Engineer: The surface this nanobody covers is a patch of helices and loops, including the C-terminal tail, on small ribosomal subunit protein bS18 from Actinomycetota.

The target sequence is MTRRVPNRRRRRPKGPKTIRKRPCPGCSQMKCDNTKVPYVDYKELDTLGRFISERGKIRSRRVTGACAQYQRRVAIAIKNAREMALLPYTKSPR

The starting binder is DVQLQASGGGSVQAGGSLRLSCVASQNINSFLFMGWYRQVPGSQRERVALITDGGPVYAGSVEGRFTISRDNAKNSIYLQMNNLKPEDSAVYYCRAFSGGEYWGQGTQVTVSS

In silico complex, binder last:
């Protein structure tokens, strides 16, 4: 039985559930074919930077508009970039 | 709100050098990374160089000729451009990443043969 993550509250008010229909930034399709989701290079910081908040955290799919597989590949690439010191694990905005 | 001010562009003959400067309105240590991009009319902006806490990253076409650097005390980054070629002619933009992307205004670089 999968246990829910306890004690996690919603951090912001319930907002619009509707995501504007846009192509996935990775496959450029409204609904990605898994075989067409591109490889994500951890050195492509322009790509990765769009998925990171000002505090260095990976943004949710609601914000990024990425399909699940593309988001997963980007997250892996971000973790690799952090290990190579190209991106921070956390960052203070000040 | 982050403001970036780019300067240092100009006209130079092939083989010459220019140094671009970009001054940020806030402490650049707070950015995820910064960099320089360039654009020729009718084309998309292309990455030239990035500066991260782990060091610089260059586009292959400029590696060995361009050097990006950072001066935290002046909240500035620089791009030293040596051995300039006509294909380096473009409007150069400074960019910073901090939760969003921020762009400076362009500075024109023109390299004549």
């Amino acid at each position: 039985m999968t246990r829910r993550v306890p004690n996690r509250r919603r951090r912001r008010p319930k907002g619009p559930k509707t995501i504007r229909k846009r192509p996935c930034p990775g496959c450029s399709q409204m609904k990605c074919d898994n075989t067409k989701v591109p490889y994500v290079d951890y050195k492509e910081l322009d790509t990765l930077g769009r998925f990171i908040s000002e505090r260095g955290k990976i943004r949710s799919r609601r914000v990024t508009g990425a399909c699940a597989q593309y988001q997963r590949r980007v997250a892996i690439a971000i973790k690799n970039a952090r290990e190579m010191a190209l991106l921070p694990y956390t960052k203070s905005p000040r | 709100d982050v403001q970036l001010q780019a300067s240092g562009g100009g006209s130079v003959q092939a083989g010459g050098s220019l140094r671009l400067s970009c001054v940020a309105s806030q402490n650049i240590n707070s950015f995820l990374f910064m960099g320089w991009y360039r654009q020729v009319p009718g084309s998309q902006r292309e990455r030239v160089a990035l500066i991260t806490d782990g060091g610089p990253v260059y586009a292959g076409s400029v590696e060995g000729r361009f050097t990006i650097s950072r001066d935290n005390a002046k909240n500035s980054i620089y791009l030293q451009m040596n051995n300039l070629k006509p294909e380096d002619s473009a409007v150069y933009y400074c960019r910073a990443f901090s939760g969003g992307e921020y762009w400076g205004q362009g500075t024109q670089v023109t390299v004549s043969s």

What holds them together?

Analyst: All structures and binding effects here are model predictions, so experiments might show something different. Numbering is sequential along each chain, with no antibody scheme.

The binder's CDR1 lies along the target's tail around K91 and P93, and CDR2 meets the target's hydrophobic L45, A85 and L86. Binder framework residues Y37 and R47 engage target D46, as does R95 of CDR3, a loop that also reaches target G49, R50 and R59. Each trial alters the binder and is compared with the baseline, the best design so far.

Engineer: Do F97L and E101D in CDR3 make the binder stick better in the predictions?

Analyst: No, they make predicted binding worse. L97 still rests against target G49, but the shorter D101 loses the glutamate's salt bridge to target R50, and binder F33 leaves target L87. Either substitution could be responsible, and neither is kept.

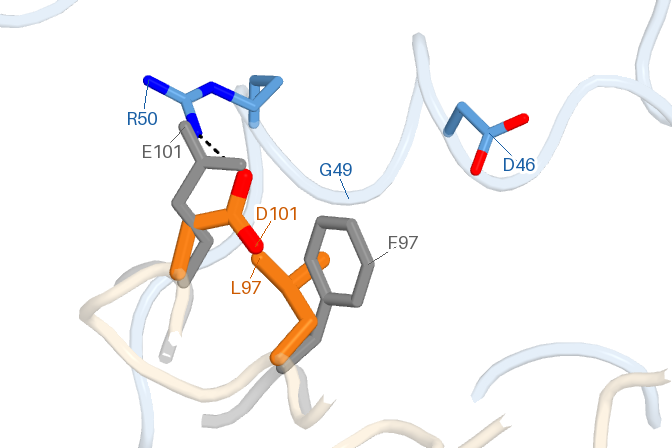
F97L and E101D near target D46, G49 and R50, with old side chains gray, new ones orange and target residues blue. Each close-up shows one of several predicted models, with close polar atoms joined by dashes; the text follows the consensus of the predictions, so the two can differ.

Engineer: Does G100I, also in CDR3, enhance predicted binding?

Analyst: No, it reduces predicted binding. The glycine grazes target R59, while isoleucine only grazes target E54. Binder V57 gains contact with target L86, but binder R47 loses its salt bridge to target D46. The added bulk may shift the pose without finding a pocket.

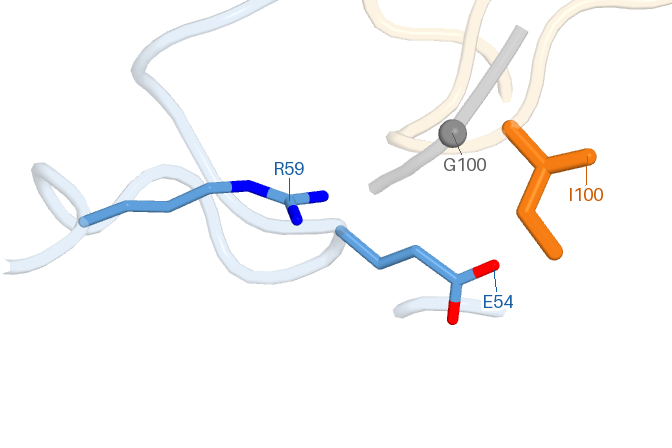
G100I beside target E54 and R59.

Engineer: Is the variant with L50I and G55Q in CDR2 and F97R in CDR3 predicted to be stronger?

Analyst: Yes, it is predicted to be stronger and becomes the baseline. I50 keeps the contact with target L45, and Q55 brushes target L86 where glycine had no steady partner. R97 lies against target G49 and R50 and hydrogen-bonds to the G49 backbone, which phenylalanine's ring cannot do, though it comes near the positive target R59. Binder R95 also loses its like-charge approach to target R50. The credit belongs to the set.

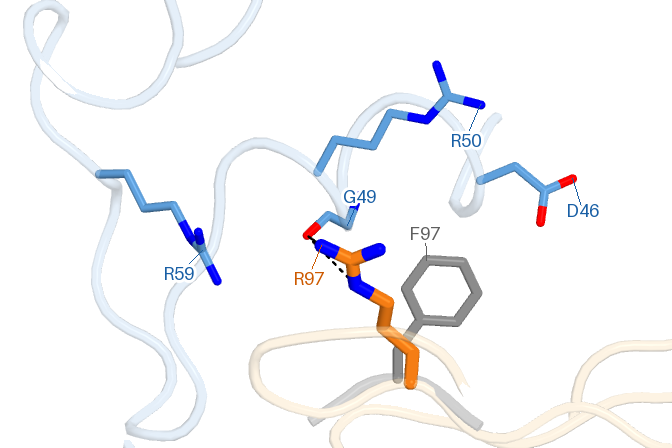
F97R among target D46, G49, R50 and R59.

Engineer: What is the predicted effect of V57L in CDR2?

Analyst: Positive, so L57 joins the baseline. Valine only skims target K43, L45 and L86, whereas leucine settles against K43 and L45. Its extra reach probably closes a gap at the edge of this hydrophobic patch.

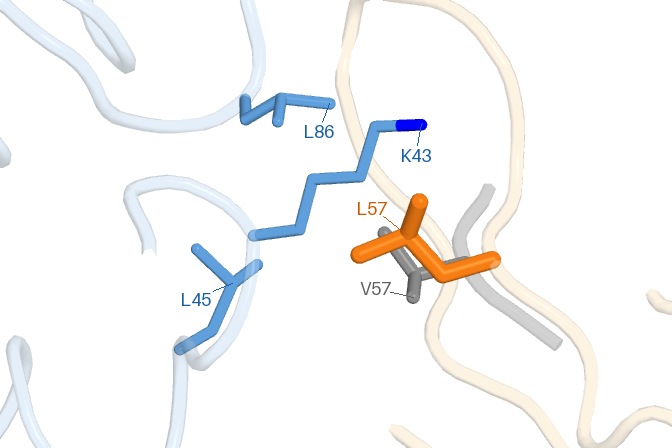
V57L with target K43, L45 and L86.

Engineer: Does D53E in CDR2 improve the modelled grip?

Analyst: No, predicted binding stays roughly where it was, and D53 remains. In this baseline the aspartate only brushes target A85. Glutamate keeps the charge and adds a light touch on target K91, apparently too little to matter.

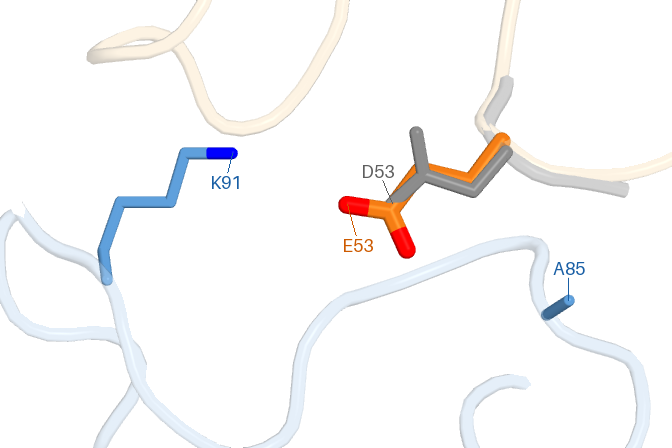
D53E near target A85 and K91.

Engineer: Is T52Y, next door, expected to enhance binding?

Analyst: No, it sharply reduces predicted binding. Threonine sits against target L86, but the tyrosine variant has no reliable placement on the target. A large ring may not fit there, though there are no new contacts to confirm that.

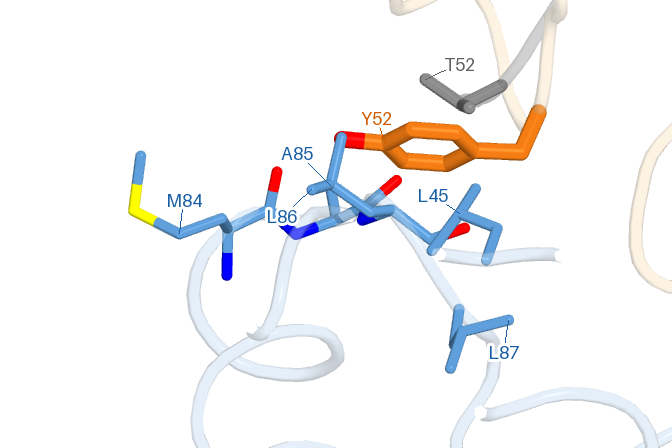
T52Y overlaid on the baseline pose, with target L45, A85, L86 and L87.

Engineer: Do G54Y and P56T in CDR2 give a stronger predicted binder?

Analyst: Yes, the pair is predicted to be stronger, and both enter the baseline. Y54 trades glycine's backbone hydrogen bond to target A85 for packing against that residue. Position 56 has no steady contact either way. Between them, binder Q55 now hydrogen-bonds to the target's M84 backbone and nestles against A85 and L86. The ring, the removal of proline or both may help seat the loop.

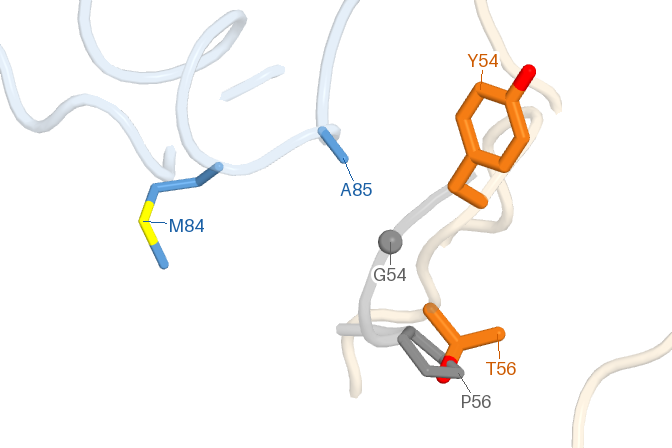
G54Y and P56T near target M84 and A85.

Engineer: What is the predicted effect of F31Y, T52D and G99L, one in each CDR?

Analyst: Strongly negative, and the pose becomes uncertain. In the baseline, the backbones of F31 and G99 hydrogen-bond to target K91 and R59 respectively, while T52 bonds to the target's A85 backbone and touches L86. A charge beside that leucine could be costly, but the other substitutions may contribute.

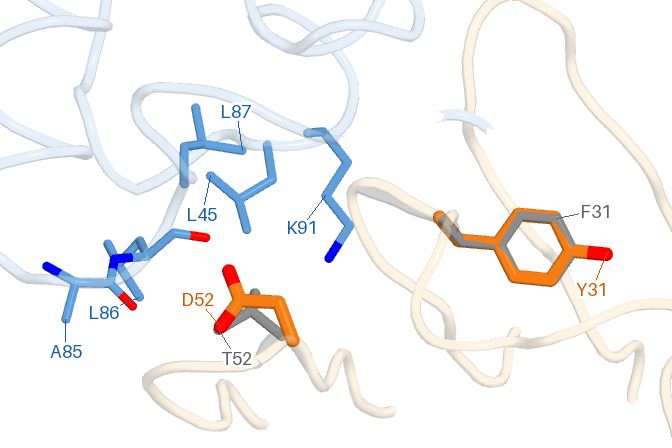
T52D and F31Y overlaid on the baseline pose, with target A85, L86 and K91.

Engineer: Does D53T make the modelled binder hold on better?

Analyst: No, it makes predicted binding worse. In the present baseline, D53 forms a salt bridge with target K91, which neutral threonine only grazes. Binder R97 also loses its packing against target G49. Since glutamate was tolerated earlier, the negative charge seems to be what counts.

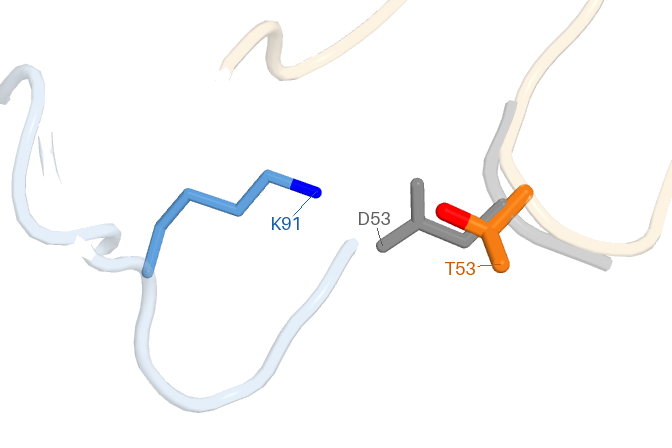
D53T beside target K91.

Engineer: Do Q26M in CDR1, T52Y and R97N enhance computed binding?

Analyst: No, they greatly reduce computed binding, leaving no dependable pose. Q26 only skims target P93, whereas T52 and R97 bond to the target's backbone at A85 and G49. T52Y was damaging alone and could explain this, so we learn little about the others.

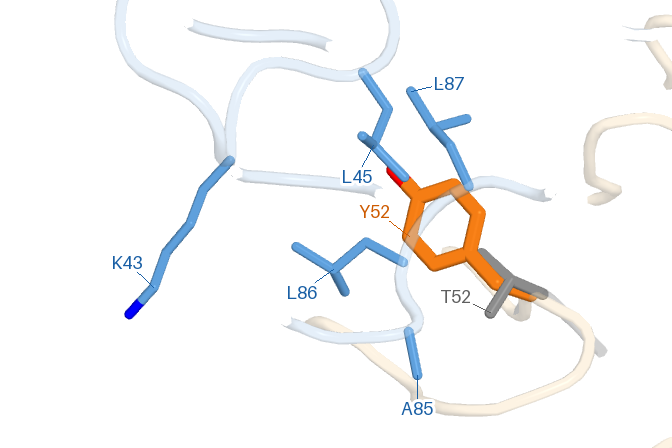
T52Y overlaid on the baseline pose, with target L45, A85, L86 and L87.

Engineer: Is the variant with N27T in CDR1 and R97Y and G99E in CDR3 predicted to be stronger?

Analyst: No, it is predicted to be far weaker. Position 27 brushes target R94 either way. Y97 hydrogen-bonds to the target's G49 and R50 backbones but gives up packing against R50. E99 keeps the backbone bond to target R59 and adds a salt bridge there, while pressing against target S53 and the like-charged E54. That repulsion may hurt, as may binder F33 leaving target L87, but the contacts do not clearly explain so large a drop.

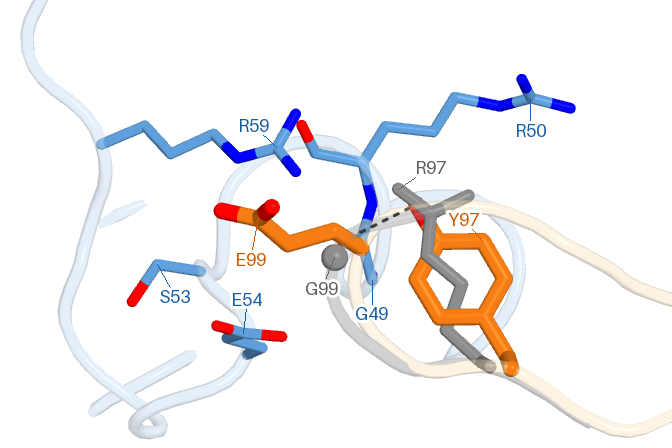
G99E and R97Y with target G49, R50, S53, E54 and R59.

Engineer: What is the predicted effect of S30H and F31V in CDR1?

Analyst: Negative. H30 still lies against target P93 and R94, but swaps serine's hydrogen bond to the P93 backbone for bonds to the S92 and R94 backbones. V31 keeps its backbone bond to target K91, and binder F33 gains contact with target G49. These contacts offer no clear explanation.

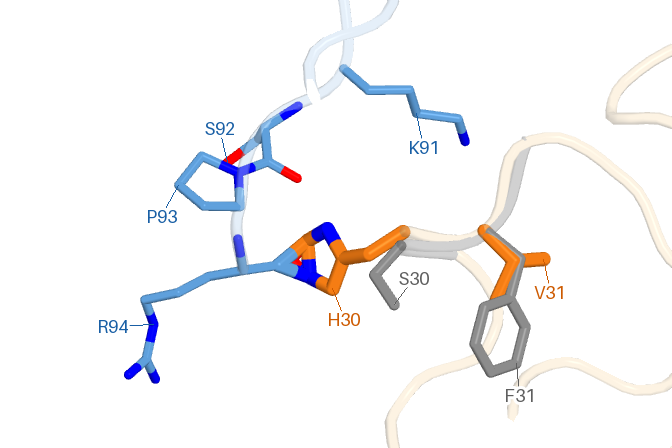
S30H and F31V along target K91, S92, P93 and R94.

Engineer: Do Q26D and N29K in CDR1, with Q55L, improve predicted binding?

Analyst: No, they make predicted binding much worse. D26 gains a salt bridge to target R94, and K29 keeps the backbone bond to target K91. L55 still covers target A85 and L86 but cannot hydrogen-bond to the M84 backbone. Binder S30 and L57 also lose packing against target P93 and L45 respectively. These losses presumably outweigh the new salt bridge.

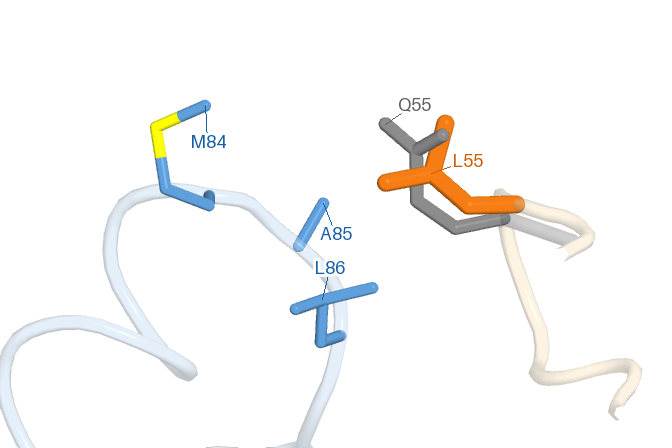
Q55L beside target M84, A85 and L86.

Engineer: Are T52V, D53G and Y54H in CDR2 expected to enhance binding?

Analyst: No, expected binding falls steeply, and the binder cannot be placed with confidence. Valine lacks the hydroxyl of T52, which bonds to the target's A85 backbone. Glycine cannot form D53's salt bridge to target K91, and histidine replaces the tyrosine lying against A85. Their separate effects are unknown.

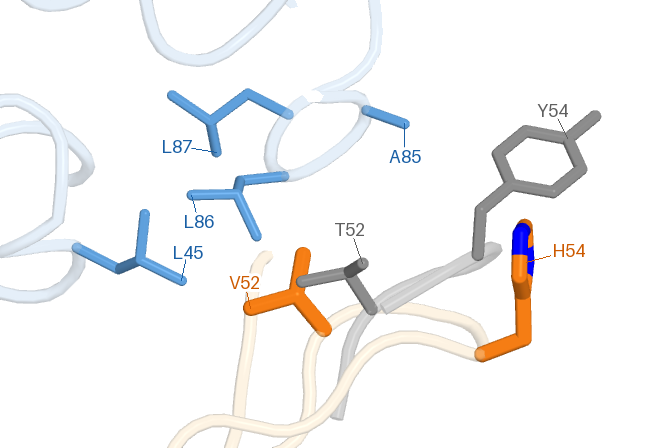
T52V and Y54H overlaid on the baseline pose, with target L45, A85, L86 and L87.

Engineer: Do S30Y and F33L in CDR1 make a stronger predicted binder?

Analyst: No, a far weaker one is predicted. Y30 stays against target P93 and R94 but loses the bond to the P93 backbone. F33 spans target L45 and L87, while the smaller leucine reaches only L45. Binder Y54 picks up target L87 and P88, apparently without compensating, and binder R97 comes near the like-charged target R50.

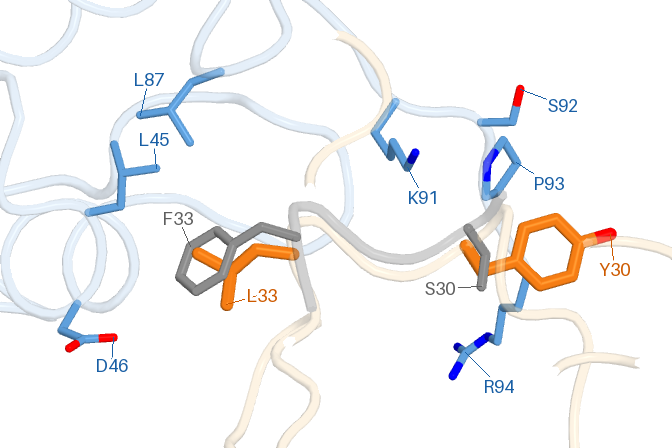
S30Y and F33L with target L45, L87, P93 and R94.

Engineer: What is the predicted effect of G100R and E101R in CDR3?

Analyst: Neutral, so the baseline stands. Neither position has a steady target contact before or after, as E101's early salt bridge is already absent from this baseline. The arginines probably face solvent.

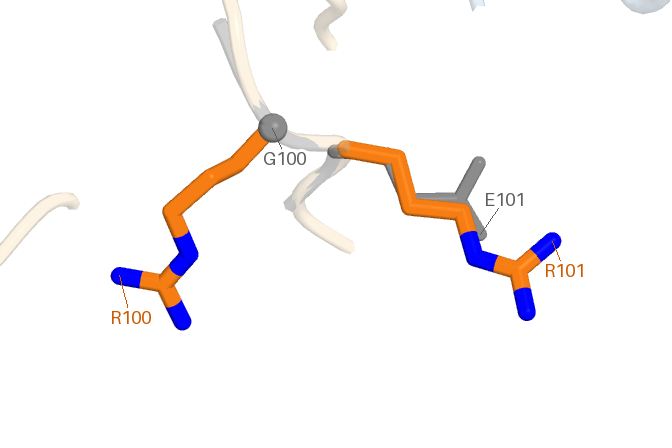
G100R and E101R, with no target residue close enough to be drawn.

Engineer: Does Q55W in CDR2 make the binder stick better in the model?

Analyst: No, it makes modelled binding much worse. Tryptophan retains contact with target L86 but loses glutamine's packing against A85 and its bond to the M84 backbone. Binder F33 also leaves target L87. As with leucine here, a more hydrophobic side chain seems a poor exchange for that hydrogen bond.

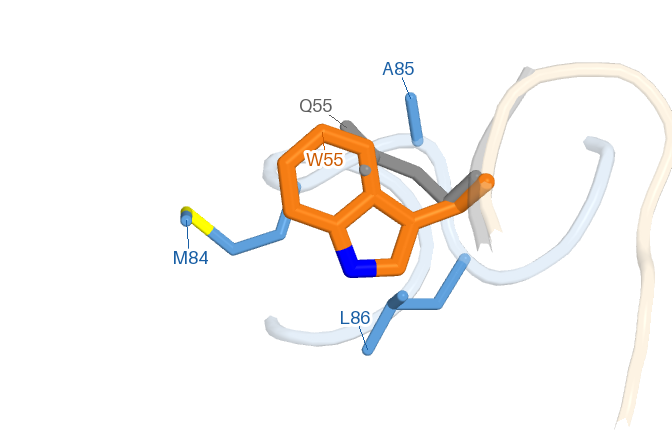
Q55W beside target M84, A85 and L86.

Engineer: Do L32R in CDR1 and D53E enhance predicted binding?

Analyst: No, they reduce predicted binding drastically, with no trustworthy pose. L32 sits among target I52, P88 and K91, and D53 pairs with that lysine. D53E was neutral on an earlier baseline, so the likelier cause is arginine bringing positive charge into a largely nonpolar site beside K91.

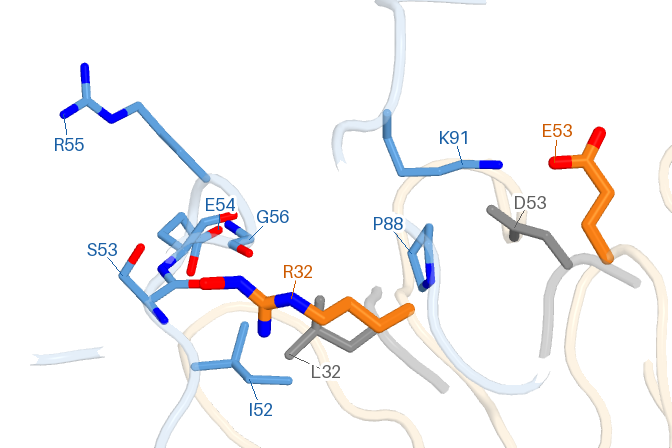
L32R and D53E overlaid on the baseline pose, with target I52, P88 and K91.

Engineer: Is the variant with S30T in CDR1 and L57R in CDR2 predicted to be stronger?

Analyst: No, it is predicted to be weaker. T30 keeps its packing against target P93 and R94 but loses the bond to the P93 backbone. R57 abandons target L45 and L86 and meets the like-charged K43, while binder F33 loses target L87. Either substitution could contribute.

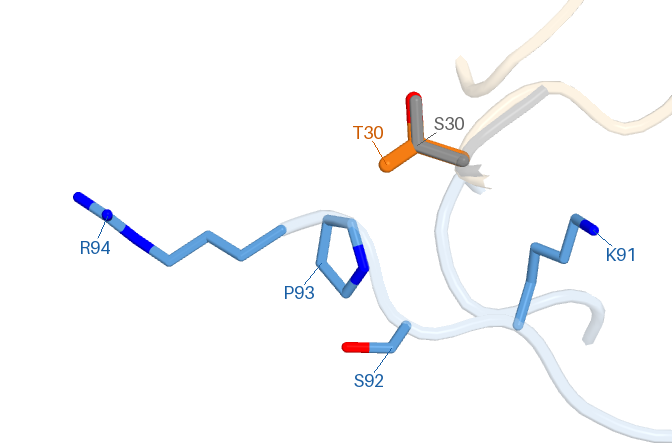
S30T along target K91, S92, P93 and R94.

Engineer: Which design is best overall?

Analyst: The one carrying L50I, G54Y, G55Q, P56T, V57L and F97R. It is predicted to bind far better than the start, with a confidently modelled interface.

Its sequence is DVQLQASGGGSVQAGGSLRLSCVASQNINSFLFMGWYRQVPGSQRERVAIITDYQTLYAGSVEGRFTISRDNAKNSIYLQMNNLKPEDSAVYYCRARSGGEYWGQGTQVTVSS

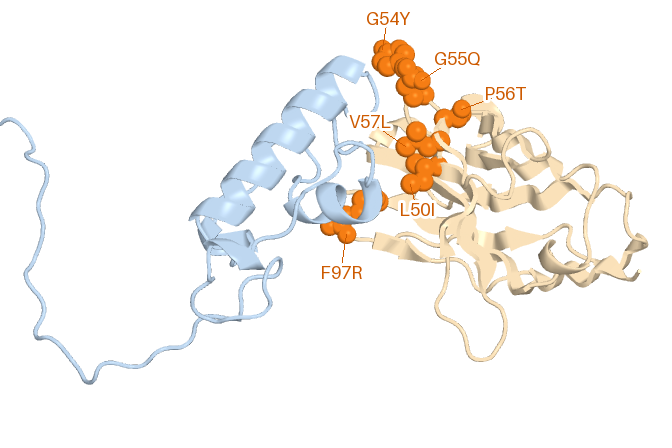
The whole final complex, with the target pale blue, the binder pale orange and side chains that differ from the start as orange spheres.

Engineer: What does this target want from a binder?

Analyst: The predictions favor hydrophobic cover over target L45, L86 and L87, supplied by binder F33, I50 and L57, with binder L32 against target I52 and P88 and binder Y54 against target A85. Contact between F33 and L87 disappears in several variants predicted to be weaker.

They also favor polar side chains that reach the target's backbone: binder S30 to P93, T52 to A85, Q55 to M84 and R97 to G49. An acid at binder position 53 suits target K91. Binder Y37, R47 and R95 hold target D46, and the binder's backbone at 29, 31 and 99 bonds to target K91 and R59, though these anchors are not tested in isolation.

The clearest things to avoid are a large ring at binder position 52 or 55 and a neutral replacement for D53. Combined substitutions also caution against positive charge at 32 or 57 and a smaller side chain at 33. A new salt bridge at the rim does not by itself ensure better predicted binding.